Substitutions in a minibinder against a RimJ/RimL family protein N-acetyltransferase

The target was a RimJ/RimL family protein N-acetyltransferase from Gemmatimonadota.

Target sequence: MMLRTERLLLREFQRDDWELMHAYQNDARYLRYYDRERMDPGESQTLVAAFLSWRADRPRIKTQLAIELAATGEMIGNVGVRRDDPAGSDAEIGYELNPDHWGQGFATEAALAMRDWGFGEQGLTRLHAHCIADNAASSNVLEKLGMRREGLLRNHVFQKGRFWDVMLYGLLREEWAEMMAYSRDS

Starting binder sequence: MTLTELLEEFSEEEFVRAFDEAVEILRRRNGRENPEGRSYFSFGGYSSLRELHDVYLLAKALLKERRAA

Predicted complex (target, then binder):
């Protein structure tokens, strides 16, 4: 599958993408909120292997797409919408970008396209997400999607020598539909 | 052997079947009653990247076993 935005192409992963993804996943800025100091190349390959396996599932309930800059063809990150229950209609949304491309609205642009695809074409009734509460860049993107804070899990994770809070977010189909109706009338 | 080299030797269909089999084997062995605690990583129903990596390594081993038979 493929989705196009103003500046981005969201496309299926290919086997060779693990090398491009590893390059930014091994950046210290990327790893700040993960329980690791390095990304092993085998771990980046594992992620791409999973994305390829999910693409082949019938029915497909987990979708992770590579984010390309339309102008250059550079792969700069990934974004996905994933259900855990094949019979359910609640899915997790997540995204990550190469740190060299932060601060230009690309994560929001990609996540908006995935949100709209999830509610529209996949018929989802709810999206949810979580992030480390101190990760303001991630929480800002989620809030720009129209997601609401649903809870704060205090000291939920221990990593890098300390406890971190986790913020929970949700968005309902009805809330999304209202946003889309308002945008058309504006 | 990289993922690229693996998929040059085996078809994507063969790999996906082995990956799904590895998921089933490890989920049965590990008993999926709780997340692996409050780790930094939760992705696609996996509680850690190590768990997902074990799936990938087992999938590769299953492919080699099938080819040798």
């Amino acid at each position: 599958m493929m989705l196009r935005t103003e500046r981005l192409l969201l496309r299926e992963f290919q086997r060779d993408d693990w090398e491009l993804m590893h390059a930014y996943q091994n950046d210290a800025r990327y790893l700040r909120y993960y329980d690791r100091e390095r990304m092993d190349p085998g771990e980046s390959q594992t992620l791409v292997a999973a994305f390829l396996s999910w693409r082949a599932d019938r029915p497909r309930i987990k979708t992770q797409l590579a984010i390309e800059l339309a102008a250059t063809g550079e792969m700069i990150g990934n974004v996905g919408v994933r259900r855990d229950d094949p019979a359910g209609s609640d899915a997790e949304i997540g995204y990550e970008l190469n740190p060299d491309h932060w601060g230009q609205g690309f994560a929001t642009e990609a996540a908006l396209a995935m949100r709209d695809w999830g509610f529209g074409e996949q018929g989802l009734t709810r999206l949810h997400a979580h992030c480390i509460a101190d990760n303001a860049a991630s929480s800002n993107v989620l809030e720009k999607l129209g997601m609401r804070r649903e809870g704060l899990l205090r000291n939920h994770v221990f990593q890098k020598g300390r406890f971190w809070d986790v913020m929970l977010y949700g968005l309902l189909r009805e809330e999304w539909a209202e946003m889309m109706a308002y945008s058309r009338d504006s | 052997m990289t993922l690229t080299e693996l998929l040059e030797e085996f078809s994507e269909e063969e790999f996906v079947r082995a990956f799904d089999e590895a998921v089933e084997i490890l989920r049965r062995r590990n008993g999926r009653e709780n997340p692996e605690g409050r780790s930094y990583f939760s992705f696609g129903g996996y509680s850690s990247l190590r768990e997902l990596h074990d799936v990938y390594l087992l999938a590769k081993a299953l492919l080699k076993e099938r080819r040798a038979a």

No experimental measurements were used; all structures and binding effects are computational predictions.

Round 1 put glutamine in place of binder Leu3, asparagine in place of Phe19, aspartate in place of Gly44 and histidine in place of Gly45. Leu3 had rested on target Gln45, Val48 and Ala49, and Phe19 on Ala49, Ala50 and Ser53; the glycines only grazed the target. The predicted verdict was a greatly impaired binder, and the starting design remained the running best. No reliable placement emerged, possibly because two hydrophobic contacts with a target helix had turned polar.

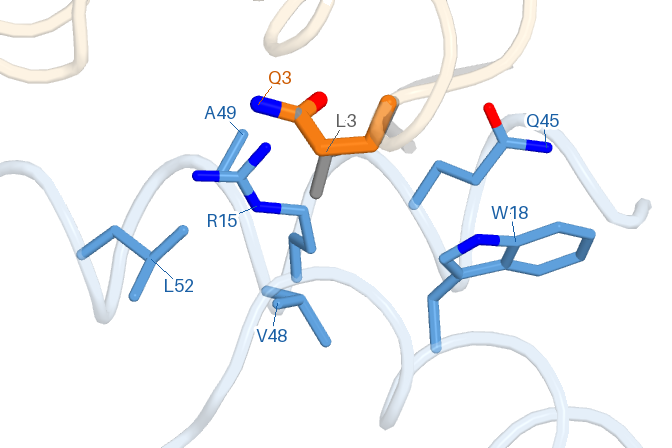
Glutamine in place of Leu3 near target Gln45, Val48 and Ala49, with the old side chain gray, the new one orange and target residues blue. Each close-up shows one of several predicted models, with close polar atoms joined by dashes; a bond that most other predictions lack is treated as absent in the text.

Round 2 put lysine in place of Glu36, methionine in place of Arg38, phenylalanine in place of Tyr40 and glutamate in place of Tyr46. Arg38 had touched target His156 and Tyr40 target Tyr34; the others had no stable partner. The changes seemed to help predicted binding, and all were carried forward. In a shifted pose, Lys36 hydrogen-bonded to target Ser53 and formed a salt bridge with Asp57, while Glu46 paired with target Arg36. Phe40 added target Leu47, and Met38 made no lasting contact. Charge complementarity probably contributed, although no substitution was isolated.

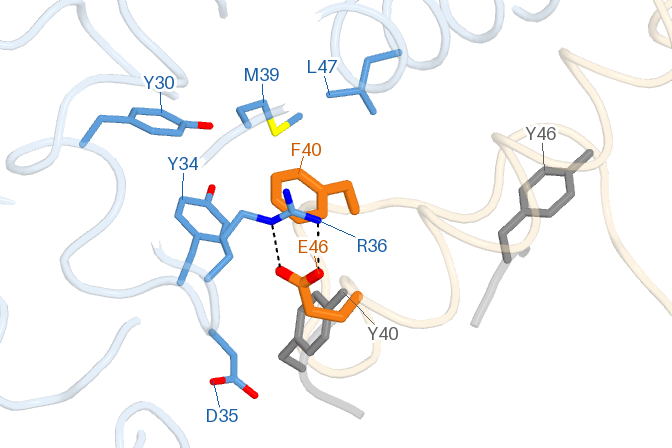
Phenylalanine in place of Tyr40 and glutamate in place of Tyr46, with target Tyr34, Arg36 and Leu47.

Round 3 put tyrosine in place of Phe41, leucine in place of Phe43, asparagine in place of His53 and glutamine in place of Tyr56. Phe41 had contacted target Phe51, Arg82 and Glu96, and Phe43 target His130, Val157 and Val166. His53 and Tyr56, in the binder's third helix, had hydrogen-bonded to target Thr46 and Gln45, respectively. The variant was predicted to lower affinity sharply and was dropped. Its position on the target was uncertain, leaving the cause unresolved.

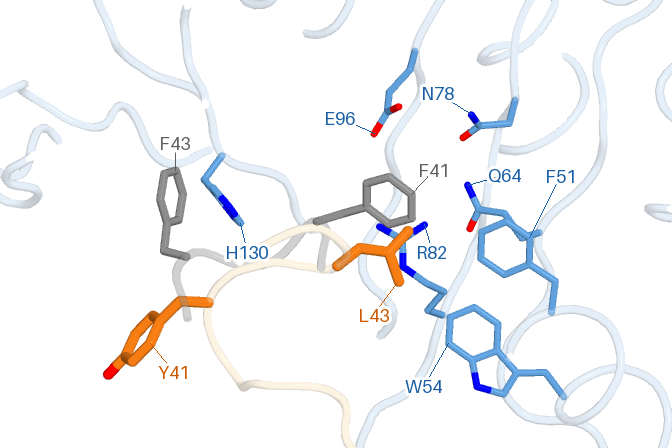
Tyrosine in place of Phe41 and leucine in place of Phe43, with target Phe51, Arg82, Glu96 and His130.

Round 4 put lysine in place of Ser42, a loop residue hydrogen-bonded to target Glu92. The modelled verdict was a roughly equivalent binder, and serine stayed. The lysine found no regular partner, suggesting that the serine's hydrogen bond contributed little.

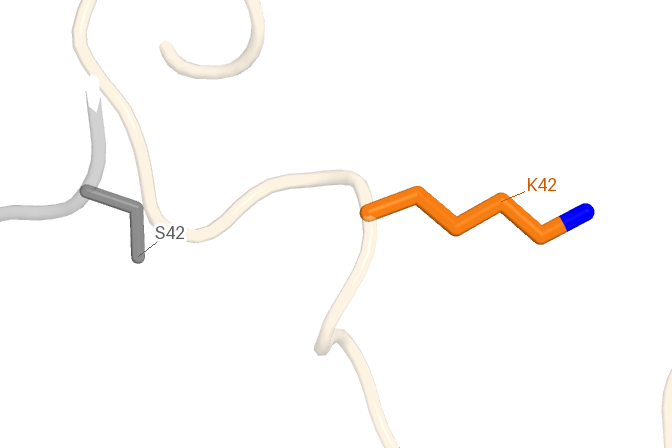
Lysine in place of Ser42, with no target residue near enough to draw.

Round 5 put asparagine in place of Leu3, valine in place of Lys36, serine in place of Gly37 and histidine in place of Phe40. Leu3 had contacted target Trp18 and the Gln45 helix, Lys36 target Ser53 and Asp57, and Phe40 target Tyr34 and Leu47; Gly37 only brushed target Lys62. The changes seemed to hurt predicted binding badly, and none was kept. The complex could not be modelled with confidence, perhaps because a salt bridge and hydrophobic contacts were removed together.

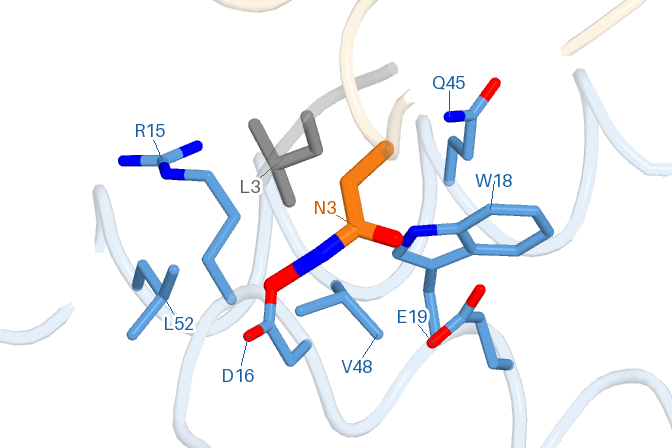
Asparagine in place of Leu3, with target Trp18, Gln45 and Val48.

Round 6 put phenylalanine in place of Leu3, leucine in place of Glu8 and methionine in place of Tyr56. Leu3 had sat against target Trp18, Gln45, Val48 and Ala49, and Tyr56 against Gln45, Thr46 and Ala49; Glu8 scarcely reached target Arg15. The variant was classed as strongly affinity-lowering in the prediction and was set aside. No dependable pose was found. Although every new residue was hydrophobic, their shapes may have fitted poorly, and methionine could not supply the tyrosine's hydrogen bond.

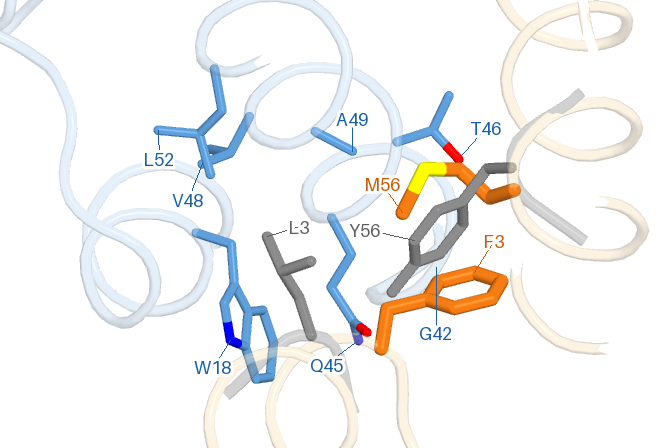
Phenylalanine in place of Leu3 and methionine in place of Tyr56, with target Trp18, Gln45, Thr46 and Ala49.

Round 7 put methionine in place of binder Leu52, which lay against target Ala50 from the third helix. The prediction was an essentially equivalent binder, so leucine was retained. Methionine kept that contact and added target Thr46, suggesting that either flexible hydrophobic side chain could serve.

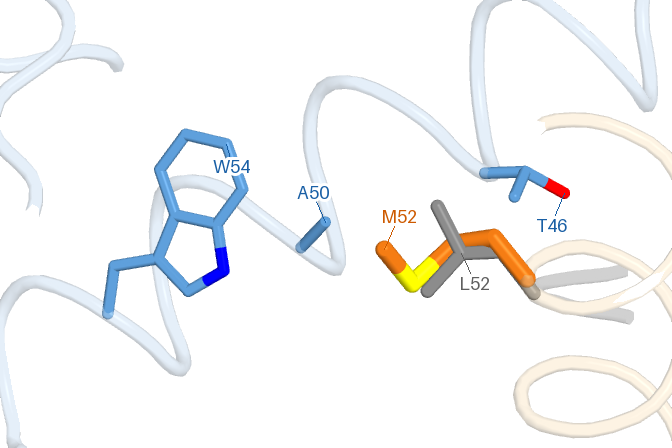
Methionine in place of Leu52, with target Thr46 and Ala50.

Round 8 put glutamate in place of Phe41, whose ring lay against target Phe51, Arg82 and Glu96. The change seemed to hurt computed binding greatly and was rejected. The binder adopted a different pose in which Glu41 had no stable contact. A negative charge was probably unwelcome so near target Glu96 and the nonpolar Phe51.

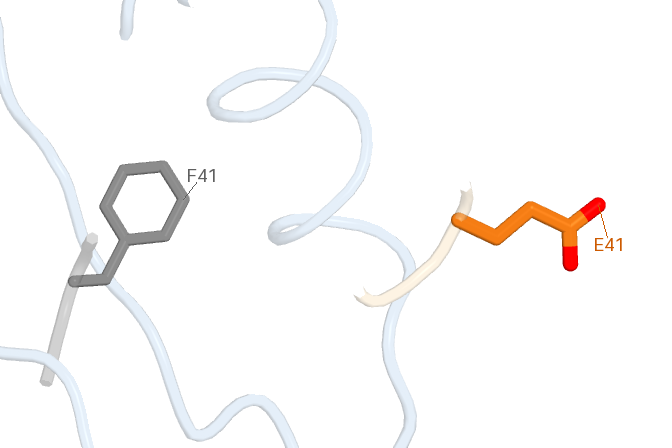
Glutamate in place of Phe41, with no target residue near enough to draw.

Round 9 put tyrosine in place of Gly45, a residue of the third helix with no consistent target contact. The variant was predicted to enhance affinity and became the running best. Tyr45 lay against target Tyr34 and Arg36. The neighboring loop also readjusted, with Met38 reaching target Leu47 and Trp54, and Phe40 reaching Phe51. The ring probably helped by covering aromatic and arginine surface that glycine could not reach.

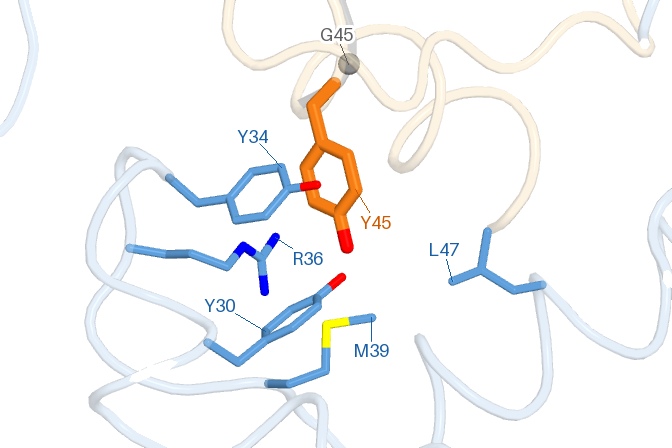
Tyrosine in place of Gly45, with target Tyr34 and Arg36.

Round 10 put serine in place of Glu12, which formed a salt bridge from the second helix to target Arg55. The computed verdict was a severely impaired binder, and glutamate stayed. The pose changed, leaving Ser12 only glancing contacts with target Thr46 and Ala49. The ion pair had probably helped hold the binder in register.

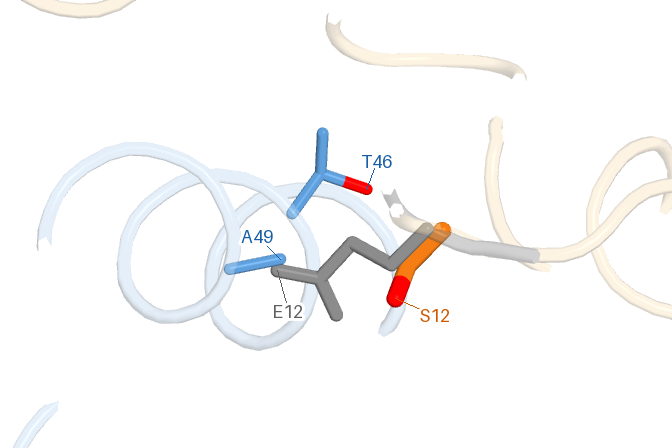
Serine in place of Glu12, with target Thr46 and Ala49.

Round 11 put tyrosine in place of both Phe40 and Phe41, arginine in place of Glu46 and glutamate in place of Leu52. Phe40 had nestled among target Leu47, Phe51, Gln64 and Arg82, while Phe41 by then touched His130 and Cys131. Glu46 had paired with target Arg36, and Leu52 had covered Ala50. The changes seemed very harmful to predicted binding and were discarded. In a shifted pose, Tyr40 gained hydrogen bonds to target Gln25 and Glu96, and Tyr41 met Glu92. However, Arg46 and Glu52 hardly engaged the target, and Tyr45 lost its contacts. Reversing the charge opposite target Arg36 may have outweighed the new bonds.

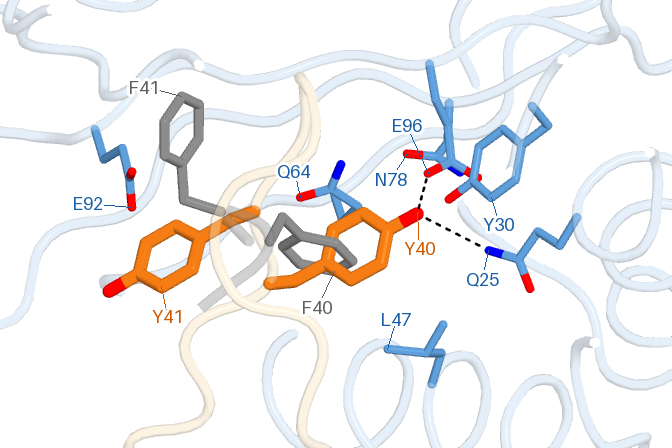
Tyrosine in place of Phe40 and Phe41, with target Gln25, Leu47, Glu92 and Glu96.

Round 12 put glutamate in place of Arg28, serine in place of Phe41 and proline in place of Phe43. Arg28 had no persistent target contact, Phe41 had touched target His130 and Cys131, and Phe43 target His130, His156, Val157 and Val166. The variant was modelled as affinity-enhancing, and all three substitutions were kept. Ser41, Ser42 and Pro43 now made backbone hydrogen bonds to target His130, and Pro43 preserved the other contacts of Phe43. Glu28 remained unengaged. A less bulky, stiffer loop may have fitted this target strand more closely, though the individual contributions were not separated.

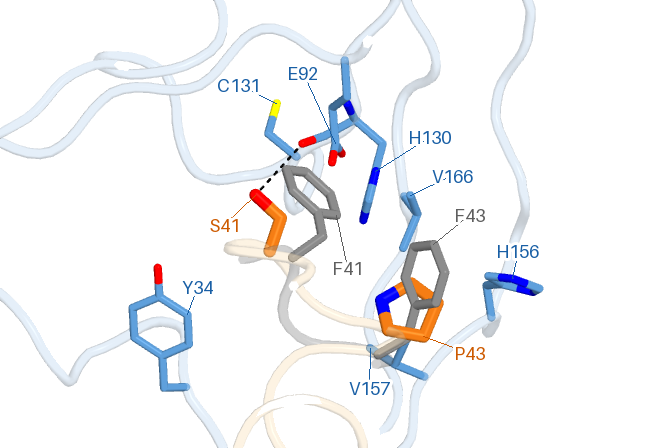
Serine in place of Phe41 and proline in place of Phe43, with target His130, His156, Val157 and Val166.

Round 13 put histidine in place of both Asp20 and Lys36, and tryptophan in place of Phe40. Asp20 had hydrogen-bonded to target Ser53 near the like-charged Asp57, Lys36 had engaged target Ser53, Trp54 and Asp57, and Phe40 had occupied the site by target Leu47 and Phe51. The predicted verdict was an impaired binder, and the running best stood. His20 bonded to both Ser53 and Asp57, but His36 lost the salt bridge. Trp40 touched target Leu47, Phe51 and Trp54, while Ser41 and Ser42 lost their backbone bonds to target His130. The larger ring may have displaced the loop.

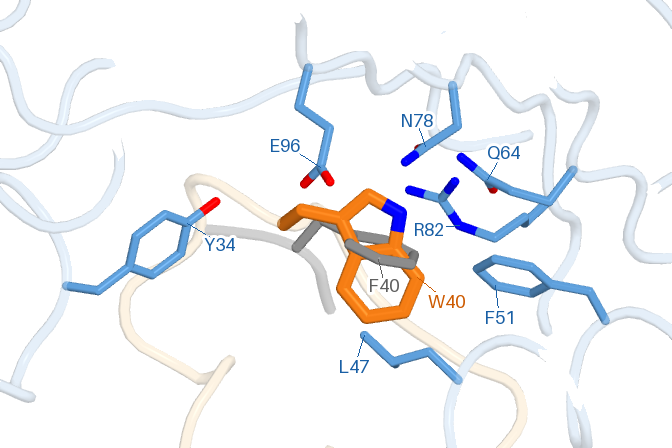
Tryptophan in place of Phe40, with target Leu47, Phe51, Gln64 and Arg82.

Round 14 put isoleucine in place of Leu3, lysine in place of Glu12 and asparagine in place of Asp20. These had contacted the target around Trp18 and Val48, at Arg55 and at Ser53, respectively. The changes seemed to hurt modelled binding greatly and were not adopted. In a different pose, Ile3 retained only target Gln45, and Lys12 and Asn20 had no stable partners. As in round 10, losing the salt bridge to target Arg55 was a plausible cause.

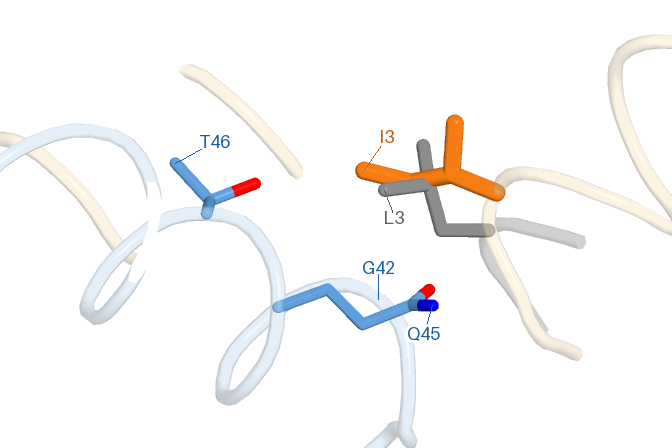
Isoleucine in place of Leu3, with target Gly42, Gln45 and Thr46.

Round 15 put phenylalanine in place of Glu46, the salt-bridge partner of target Arg36. The variant was predicted to be strongly affinity-lowering, and glutamate was retained. Phe46 touched target Tyr34, Arg36, Met39 and Leu47, but the binder loop lost backbone hydrogen bonds to target Tyr34 and His130. The added packing apparently could not compensate for those bonds and the ion pair.

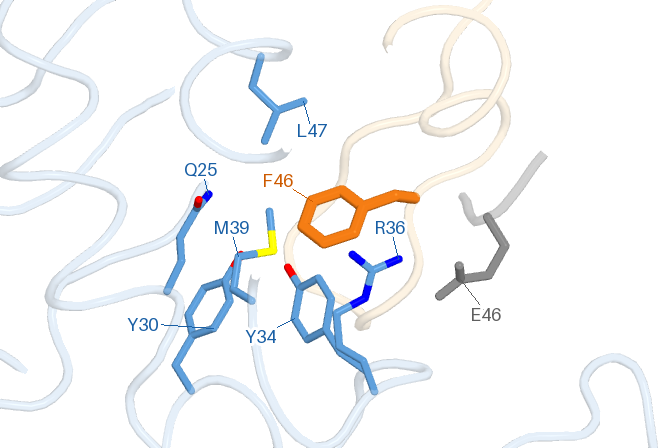
Phenylalanine in place of Glu46, with target Tyr34, Arg36, Met39 and Leu47.

Round 16 put alanine in place of Glu12, isoleucine in place of Phe19, phenylalanine in place of Met38 and aspartate in place of Glu46. The glutamates had paired with target Arg55 and Arg36, Phe19 had covered target Ala49, Ala50 and Ser53, and Met38 had touched target Leu47 and Trp54. The computed verdict was a greatly impaired binder, which was not kept. No trustworthy pose emerged. Removing Glu12 may have sufficed, so the cost of shortening Glu46 remained unknown.

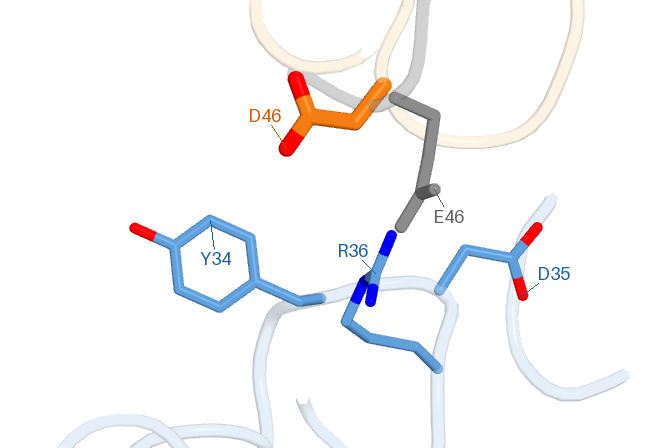
Aspartate in place of Glu46, with target Tyr34, Asp35 and Arg36.

The best design overall came from round 12 and included the substitutions of rounds 2 and 9. It was predicted to bind far better than the starting design, with a confidently modelled interface.

Final binder sequence: MTLTELLEEFSEEEFVRAFDEAVEILRERNGRENPKGMSFSSPGYESSLRELHDVYLLAKALLKERRAA

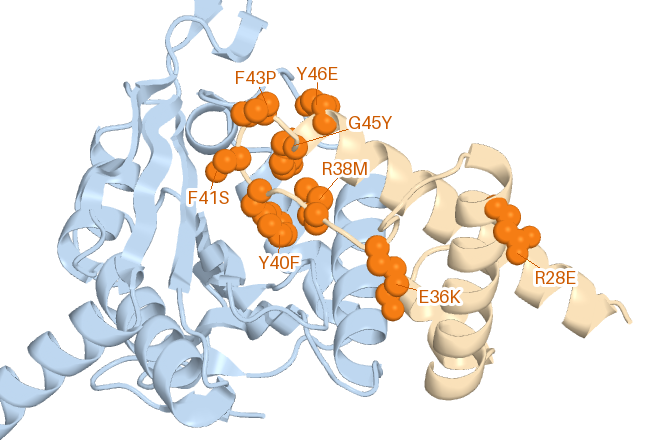
The final complex, with the target pale blue, the binder pale orange and side chains differing from the start shown as orange spheres.

The predictions favored hydrophobic and aromatic cover for the target helix bearing Gln45, Ala49 and Ala50, supplied by binder Leu3, Phe19, Leu52 and Tyr56. Methionine served about equally at position 52; the other three were changed only in combinations, all unfavorable. Around this surface they favored complementary charges, with binder Glu12 facing target Arg55, Glu46 facing Arg36 and Lys36 facing Asp57. Single substitutions supported both glutamates, as well as the Tyr45 ring against target Tyr34 and Arg36. In the binder loop, they favored Met38 and Phe40 beside target Leu47, followed by compact Ser41 and Pro43, with backbone hydrogen bonds to target His130. They disfavored removing either arginine-facing glutamate, placing glutamate at position 41, and adding bulk that gained contacts at the expense of the loop's backbone hydrogen bonds.